Biochemist: The target is molybdopterin-guanine dinucleotide biosynthesis protein MobA, from Micrococcales.

Target sequence: MTDHQPVDGTDHPLADHEPPAPAGAAAHQPVGDDLHRWVLDLVDTLGVDPDAVDIDVLLDLARDVAHAVGRPAVPVTAFLVGCAVGADGGDRVALERAVARVQGRTAVWPGATT

Starting antibody Fv, numbered sequentially along each chain: VH: QVQLVQSGAEVKKPGSSVKVSCKASGGTFYRLGISWVRQAPGQGLEWMGWIYSGNGQTNYAQKFQGRVIITADESSNTAYMELNSLKSEDTAVYYCAKTILGIVSSFGIVGGLYLYIWGQGTMVTVSS VL: DIVLTQTPLSLPVSLGDQASISCRSSQSVLHKNGNTYLHWYLQKPGQSPKLLIYKASKRASGVPDRFSGSGSGTDFTLKISRVEAEDLGVYFCSQGVQLSSITFGAGTKLELK

This is the structural model for those sequences.
Amino acid sequence: MTDHQPVDGTDHPLADHEPPAPAGAAAHQPVGDDLHRWVLDLVDTLGVDPDAVDIDVLLDLARDVAHAVGRPAVPVTAFLVGCAVGADGGDRVALERAVARVQGRTAVWPGATT
Amino acid sequence: QVQLVQSGAEVKKPGSSVKVSCKASGGTFYRLGISWVRQAPGQGLEWMGWIYSGNGQTNYAQKFQGRVIITADESSNTAYMELNSLKSEDTAVYYCAKTILGIVSSFGIVGGLYLYIWGQGTMVTVSS
Amino acid sequence: DIVLTQTPLSLPVSLGDQASISCRSSQSVLHKNGNTYLHWYLQKPGQSPKLLIYKASKRASGVPDRFSGSGSGTDFTLKISRVEAEDLGVYFCSQGVQLSSITFGAGTKLELK
């Protein structure tokens, strides 16, 4: 009886060495609530126009970028979008323009990373 | 480049209901804030309510509370406004408008708003 | 509800005139986030309204620079430096400072003398 390949004792495929989730986080607010409060604090701290920020749209864009290009592209894309928005008046319409341009690129990206 | 296309004109009897649709198309977008505003013939604009499609949250003007139902179908990018117990005073053009809301997440919305892109309007006539 | 009072209700002009429209709010439209949620819409004859100015002074995309918005507190003004034919119609101010109560002014009809 031979096992063909022992299970790697440190089998750390791409996702299974994520930091251990703290057990006992019971009483914490939902993750979405913590994110919302973080964003409100940063908007105030950084002096960003609050109307330039759409958390749901930015998270949706992040999912598209991760799917079409890859997870490492997400923070880089977010930074570039921020630069474009800042150069374009720093408001929600500027965000919508930048997001639409990135969406147009992800839609045609030659991607085997999906 | 988002465009809002509304359903066609309606003629209704008093006491009935009407449901107007507003389909978002063109451009690229993920989630929508949609307001409904009406205009009686020769009169000004009257806000009825809004919906955010990301979490289904609504706000209704006090005048319409209990008579208006605003819904959204994300899969078809369509919002709906249903006005019940129609009276002749409800004769108006009903507009939908893409609404820019403050900081938006599925958890909540913080800030103010403005109406960025308007649909073509739907005439609703209520007559005996 | 925040009441918006527009003056004048009718503004006859000649082409090339400067025009000025006032909007006064019954309460401040300054949000605690620092934004002023006072907006201007133009409704041309037979058309739906279009956003012209948002947050007191910002021009919407495609709006010519002959349009300007100004004001603070409760007093706001829309100015057109040189009226053109395509500017004729009804101008509405609006506030959206409270998400539960959006209101409009009664409108100002800009029309030829």
């Amino acid at each position: 009886m031979t096992d063909h390949q022992p299970v790697d004792g440190t089998d750390h495929p791409l996702a299974d060495h994520e930091p251990p989730a703290p057990a006992g986080a019971a009483a914490h607010q939902p993750v979405g609530d913590d994110l919302h409060r973080w964003v409100l604090d940063l908007v105030d701290t950084l002096g960003v126009d609050p109307d330039a920020v759409d958390i749901d749209v930015l998270l949706d864009l992040a999912r598209d970028v991760a799917h079409a290009v890859g997870r490492p592209a997400v923070p880089v894309t977010a930074f570039l979008v921020g630069c474009a928005v800042g150069a374009d008046g720093g408001d929600r319409v500027a965000l919508e323009r930048a997001v639409a341009r990135v969406q147009g690129r992800t839609a045609v990206w030659p991607g085997a990373t999906t | 480049q988002v465009q809002l296309v509304q359903s066609g004109a309606e003629v209704k009897k008093p006491g009935s209901s009407v449901k107007v649709s507003c389909k978002a198309s063109g451009g690229t977008f993920y989630r929508l804030g949609i307001s409904w505003v009406r205009q009686a013939p020769g009169q000004g604009l009257e806000w009825m309510g809004w919906i955010y499609s990301g979490n289904g949250q609504t706000n209704y003007a006090q005048k319409f509370q209990g008579r208006v139902i605003i819904t959204a179908d994300e899969s078809s990018n369509t919002a709906y406004m249903e006005l019940n117990s129609l009276k002749s005073e409800d004769t108006a053009v009903y507009y939908c408008a893409k609404t820019i809301l403050g900081i938006v997440s599925s958890f909540g919305i913080v800030g103010g708003l403005y109406l960025y892109i308007w649909g073509q309007g739907t005439m609703v006539t209520v007559s005996s | 509800d925040i009441v918006l009072t527009q003056t004048p209700l009718s503004l006859p002009v000649s082409l090339g005139d400067q025009a000025s429209i006032s909007c006064r709010s019954s309460q401040s439209v300054l949000h605690k986030n620092g934004n002023t949620y006072l907006h201007w819409y133009l409704q041309k004859p037979g058309q739906s309204p279009k956003l012209l100015i948002y947050k007191a002074s910002k021009r919407a995309s495609g709006v010519p620079d002959r349009f300007s918005g100004s004001g603070s507190g409760t007093d706001f003004t829309l100015k057109i430096s040189r009226v053109e034919a395509e500017d004729l119609g009804v101008y509405f101010c609006s506030q959206g400072v409270q998400l539960s109560s959006i209101t409009f002014g009664a409108g100002t009809k800009l029309e030829l003398k």

All structures and binding effects here are model predictions, not experimental findings.

What does VH I103V do in the first round?

Structural biologist: Predicted binding is reduced. In CDR-H3, VH I103 rests against the target's L40 and V53. Shortening it may loosen that hydrophobic fit, but the variant's placement is too uncertain to tell.

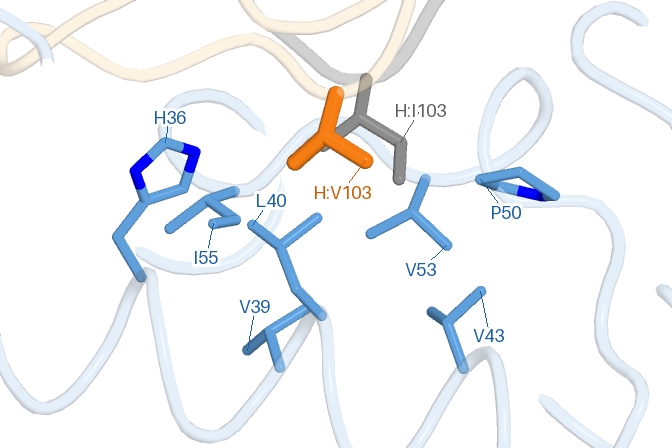
VH I103V near the target's L40 and V53, with the old side chain gray, the new one orange and target residues blue. Dashes in these pictures mark polar contacts in a single prediction; the text goes by what most predictions agree on, which may be fewer bonds.

Biochemist: And VH I103V with VH L101P and VL K55L?

Structural biologist: That comes out behind the starting design in the prediction, again without a reliable structure. Proline could distort the backbone where VH L101 hydrogen-bonds to the target's R92, and leucine cannot reproduce VL K55's salt bridges to target D49 and D51.

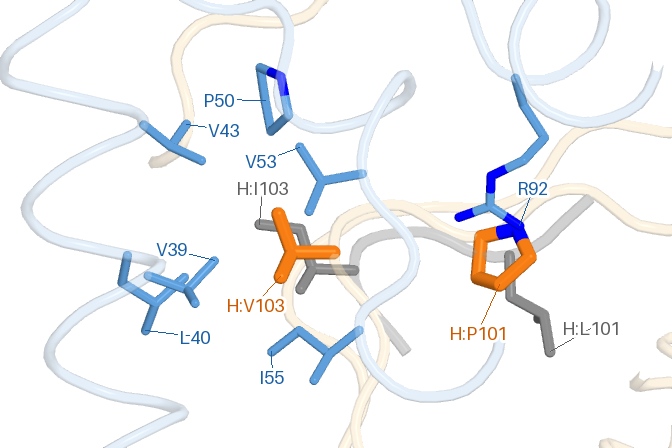
VH I103V and L101P near the target's L40, V53 and R92.

Biochemist: What about VH V110T?

Structural biologist: Predicted binding is improved, making this the current lead. Threonine, similar in shape to valine, keeps this CDR-H3 position against the target's L40 while adding a hydrogen bond to target H36. The hydroxyl probably suits this partly polar helix face, though the binder also shifts.

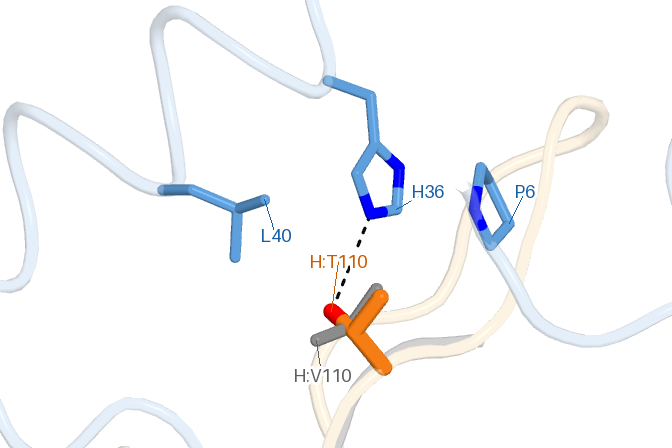
VH V110T beside the target's H36 and L40, with the old binder overlaid on the new pose.

Biochemist: How do VH Y114F and Y116H fare?

Structural biologist: The predicted effect is negative. Neither ring at VH 114 makes a stable target contact, and histidine at VH 116 lies against the target's V93 as tyrosine does. The binder moves, but these contacts don't explain the loss.

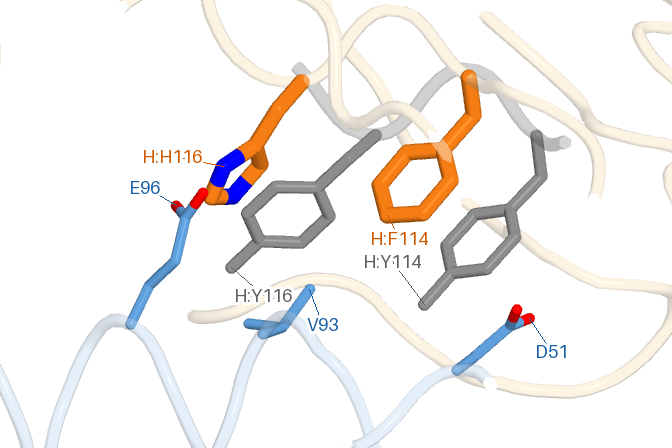
VH Y114F and Y116H with the target's D51, V93 and E96.

Biochemist: Next, VH Y52R with G108M?

Structural biologist: The pair comes out ahead in the prediction and becomes the current lead. In CDR-H2, arginine turns a hydrogen bond to the target's D56 into salt bridges with target D54 and D56. In CDR-H3, methionine covers the target's H36 and L40, where glycine hardly makes contact. Either charge pairing or added packing could be responsible.

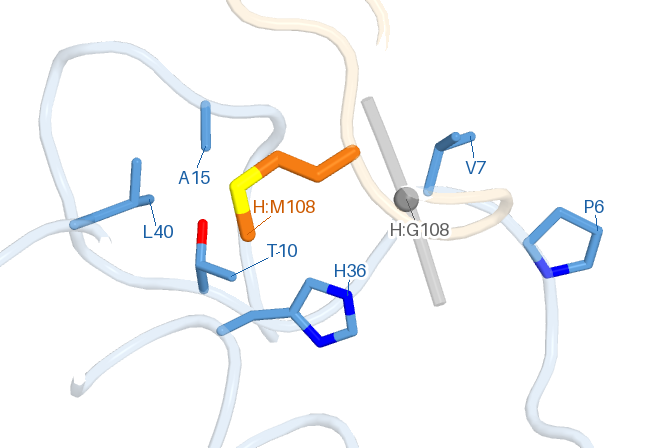
VH G108M near the target's H36 and L40.

Biochemist: What happens with VH Y30W and I103V?

Structural biologist: Predicted binding is reduced. In CDR-H1, VH Y30 nestles among the target's V57, D60, L61, D64, V99 and Q103, hydrogen-bonding to D64. Tryptophan, bulkier and lacking the hydroxyl, retains only target V57 and D60. Valine at VH 103 loses a backbone hydrogen bond to the target's R92, so both substitutions may cost something.

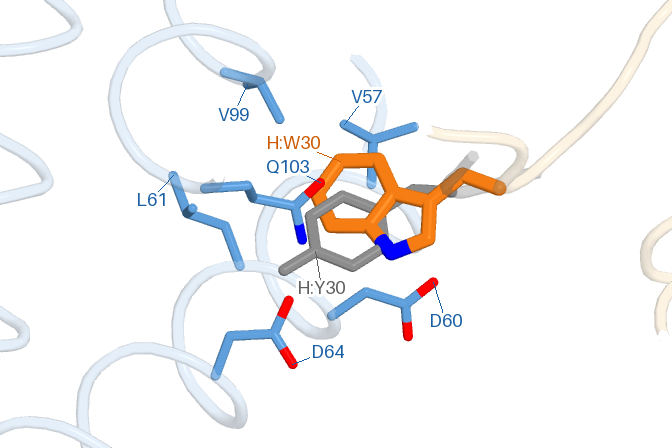
VH Y30W among the target's V57, D60, L61, D64, V99 and Q103.

Biochemist: And VH Y30L and I103R with VL Y54N?

Structural biologist: This falls behind the current lead in the prediction. Leucine makes none of VH Y30's contacts, and the VL framework asparagine gives up tyrosine's hydrogen bond to the target's D91. VH R103 forms a salt bridge with target D54 but sits near target R92, which may repel it.

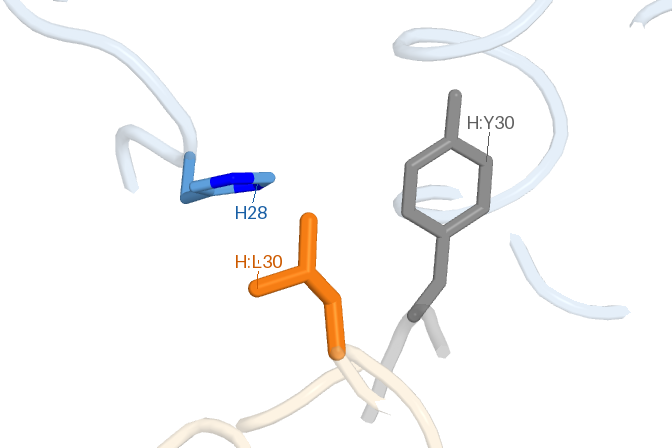
VH Y30L with the target's H28, the old binder overlaid on the new pose.

Biochemist: What of VH G27N and V104T with VL N33D?

Structural biologist: The predicted effect is strongly negative, and the binder cannot be placed reliably. In the current lead, VH G27 skims the target's A100 and Q103, VH V104 lies against target I55, and VL N33 meets target P50. Added polarity beside isoleucine, or negative charge near an acidic loop, might be unfavorable.

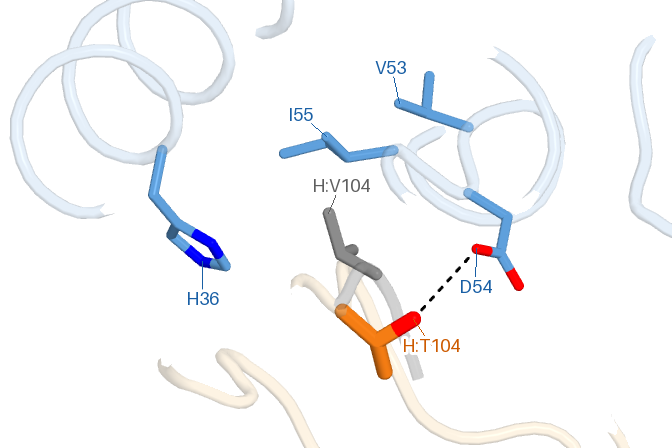
VH V104T near the target's V53, D54 and I55.

Biochemist: How about VH I100V and F107P?

Structural biologist: Predicted binding is essentially unchanged, so neither is kept. Valine preserves isoleucine's contact with the target's R92 and adds target D51, while proline gives up phenylalanine's contact with target H36. Gains and losses may cancel as the binder resettles.

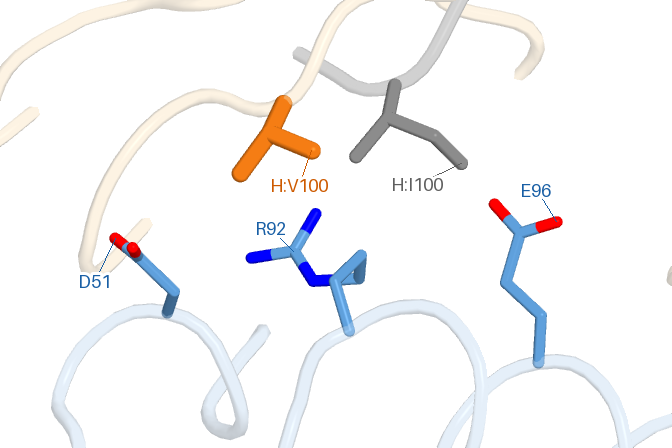
VH I100V with the target's D51, R92 and E96.

Biochemist: Suppose VH F107P comes with VH F29S instead?

Structural biologist: Predicted binding is improved, and both enter the current lead. VH F29 only grazes the target's Q103, whereas serine hydrogen-bonds to it through backbone and side chain. Proline again leaves target H36, and VH I103 settles against target L40 and V43. Serine plausibly helps, but it is never tested alone.

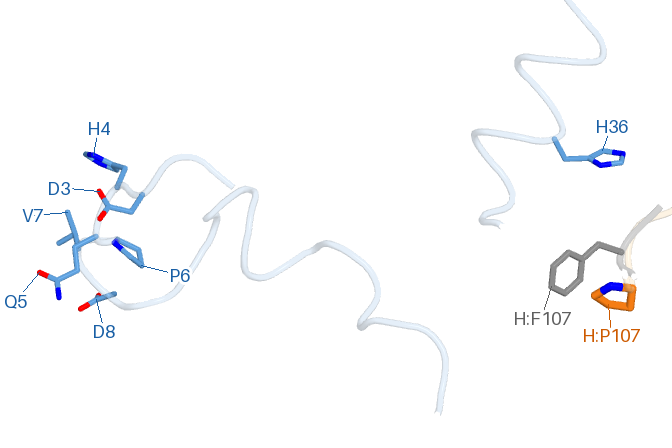
VH F107P with the target's H36 and residues D3 to D8.

Biochemist: What do VH I100F and VL Y54P do?

Structural biologist: They come out ahead in the prediction and are carried forward. The larger phenylalanine extends from the target's R92 to its P50 and D51. Proline loses the hydrogen bond to target D91, which therefore seems dispensable here. The binder also shifts, bringing VH T28 and K98 against target E96, so the credit is unclear.

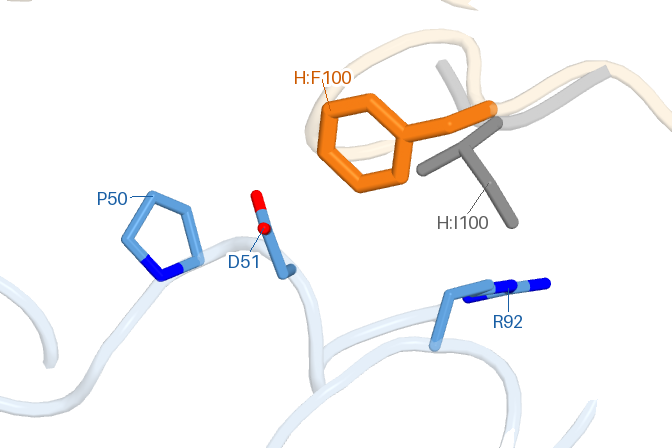
VH I100F with the target's P50, D51 and R92, the old binder overlaid on the new pose.

Biochemist: And VH T28Y with F100V?

Structural biologist: The predicted effect is about neutral, and the current lead stands. Tyrosine trades threonine's hydrogen bonds to the target's E96 and Q103 for broader packing across target V57, E96, V99 and A100. Valine keeps target R92 but loses P50 and D51, possibly offsetting any gain.

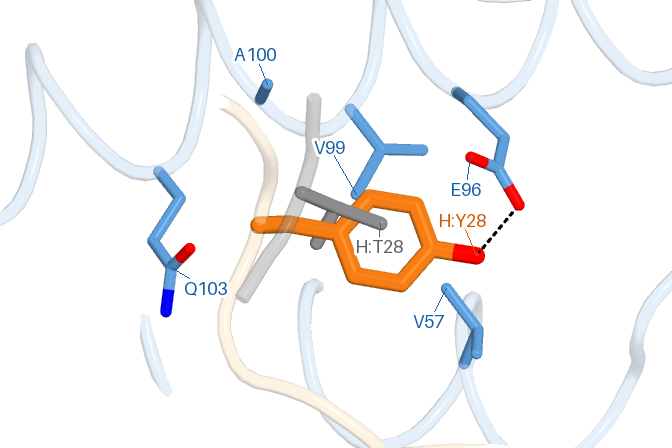
VH T28Y with the target's V57, E96, V99, A100 and Q103.

Biochemist: What about VH G27L, T28D and N59G?

Structural biologist: Predicted binding is greatly reduced. Aspartate loses VH T28's hold on the target's E96 and V99 and only brushes target Q103, perhaps because E96 repels it. VH 27 and 59 have little target contact before or after, though exchanging glycines could alter loop shape.

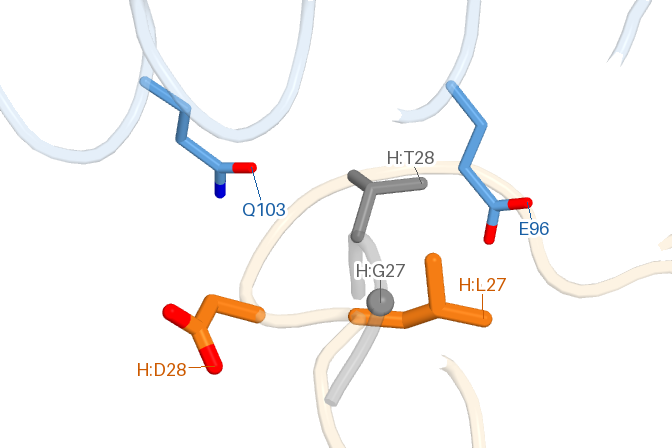
VH G27L and T28D with the target's E96 and Q103, the old binder overlaid on the new pose.

Biochemist: How do VH S29T and G102S compare?

Structural biologist: They come out far behind in the prediction. Threonine preserves serine's hydrogen bonds to the target's Q103, and VH 102 remains at the fringe of target V53, so local contacts explain little. Replacing glycine might reshape CDR-H3, where VH F100 loses target P50 and VH S105 loses its hydrogen bond to target H36.

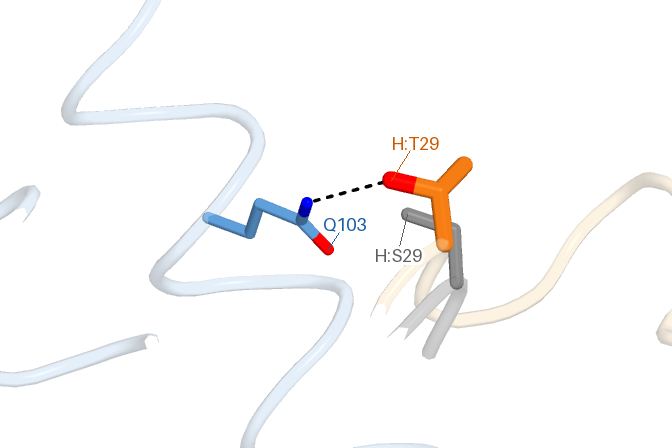
VH S29T beside the target's Q103.

Biochemist: And VH T28Y and F100V together with VL N35K?

Structural biologist: The predicted effect is positive, giving a new current lead. VH Y28 spreads over the target's V57, L95, E96, V99 and A100, and VH V100 touches target D51 and R92. In CDR-L1, lysine rests on target P50, which asparagine only grazes. The VH pair alone is about neutral, so VL N35K makes the difference in this background. Its length and positive charge may suit that acidic loop, although it forms no salt bridge.

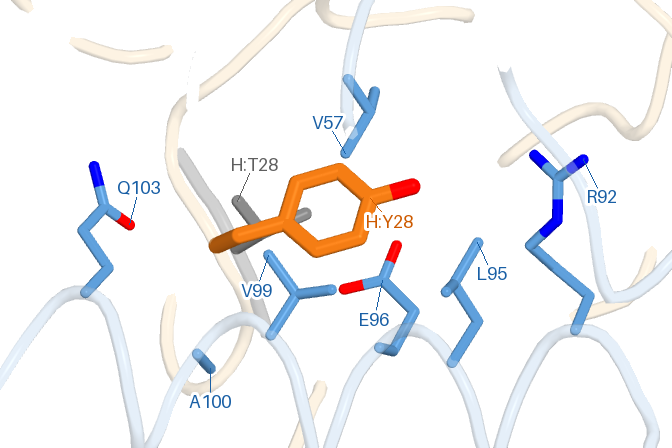
VH T28Y with the target's V57, L95, E96, V99 and A100.

Biochemist: Which design is best overall?

Structural biologist: This one, which comes out far ahead of the start in the prediction, with a confidently modelled interface. It carries VH T28Y, F29S, Y52R, I100V, F107P, G108M and V110T, plus VL N35K and Y54P.

Final sequences: VH: QVQLVQSGAEVKKPGSSVKVSCKASGGYSYRLGISWVRQAPGQGLEWMGWIRSGNGQTNYAQKFQGRVIITADESSNTAYMELNSLKSEDTAVYYCAKTVLGIVSSPMITGGLYLYIWGQGTMVTVSS VL: DIVLTQTPLSLPVSLGDQASISCRSSQSVLHKNGKTYLHWYLQKPGQSPKLLIPKASKRASGVPDRFSGSGSGTDFTLKISRVEAEDLGVYFCSQGVQLSSITFGAGTKLELK

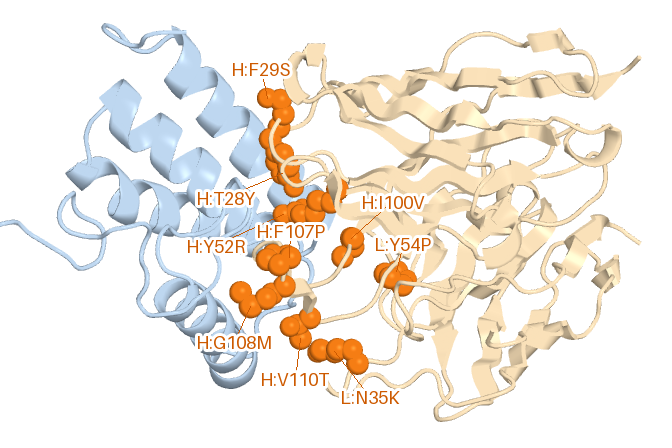
The final complex, with the target pale blue, the binder pale orange and side chains that differ from the start as orange spheres.

Biochemist: So what does this target want from a binder?

Structural biologist: The predictions favor positive charge facing its acidic residues: VH R31 and R52 at the target's D54, D56 and D60, VH K98 at target E96, and VL K35, K55 and K58 around target D49 to D51. Between the helices bearing target V57 and V99, they favor tyrosine at VH 30, with tyrosine or threonine at VH 28 and serine at VH 29 for target Q103.

In CDR-H3, they favor isoleucine at VH 103, valine at VH 104, methionine at VH 108 and threonine at VH 110, combining hydrophobic packing around the target's H36, L40 and I55 with hydrogen bonding to H36.

They disfavor shortening VH I103. With less certainty, since these substitutions come in groups, they also disfavor replacing VH Y30, G27 or G102, and placing aspartate at VH 28 or VL 33, near the target's own negative charges.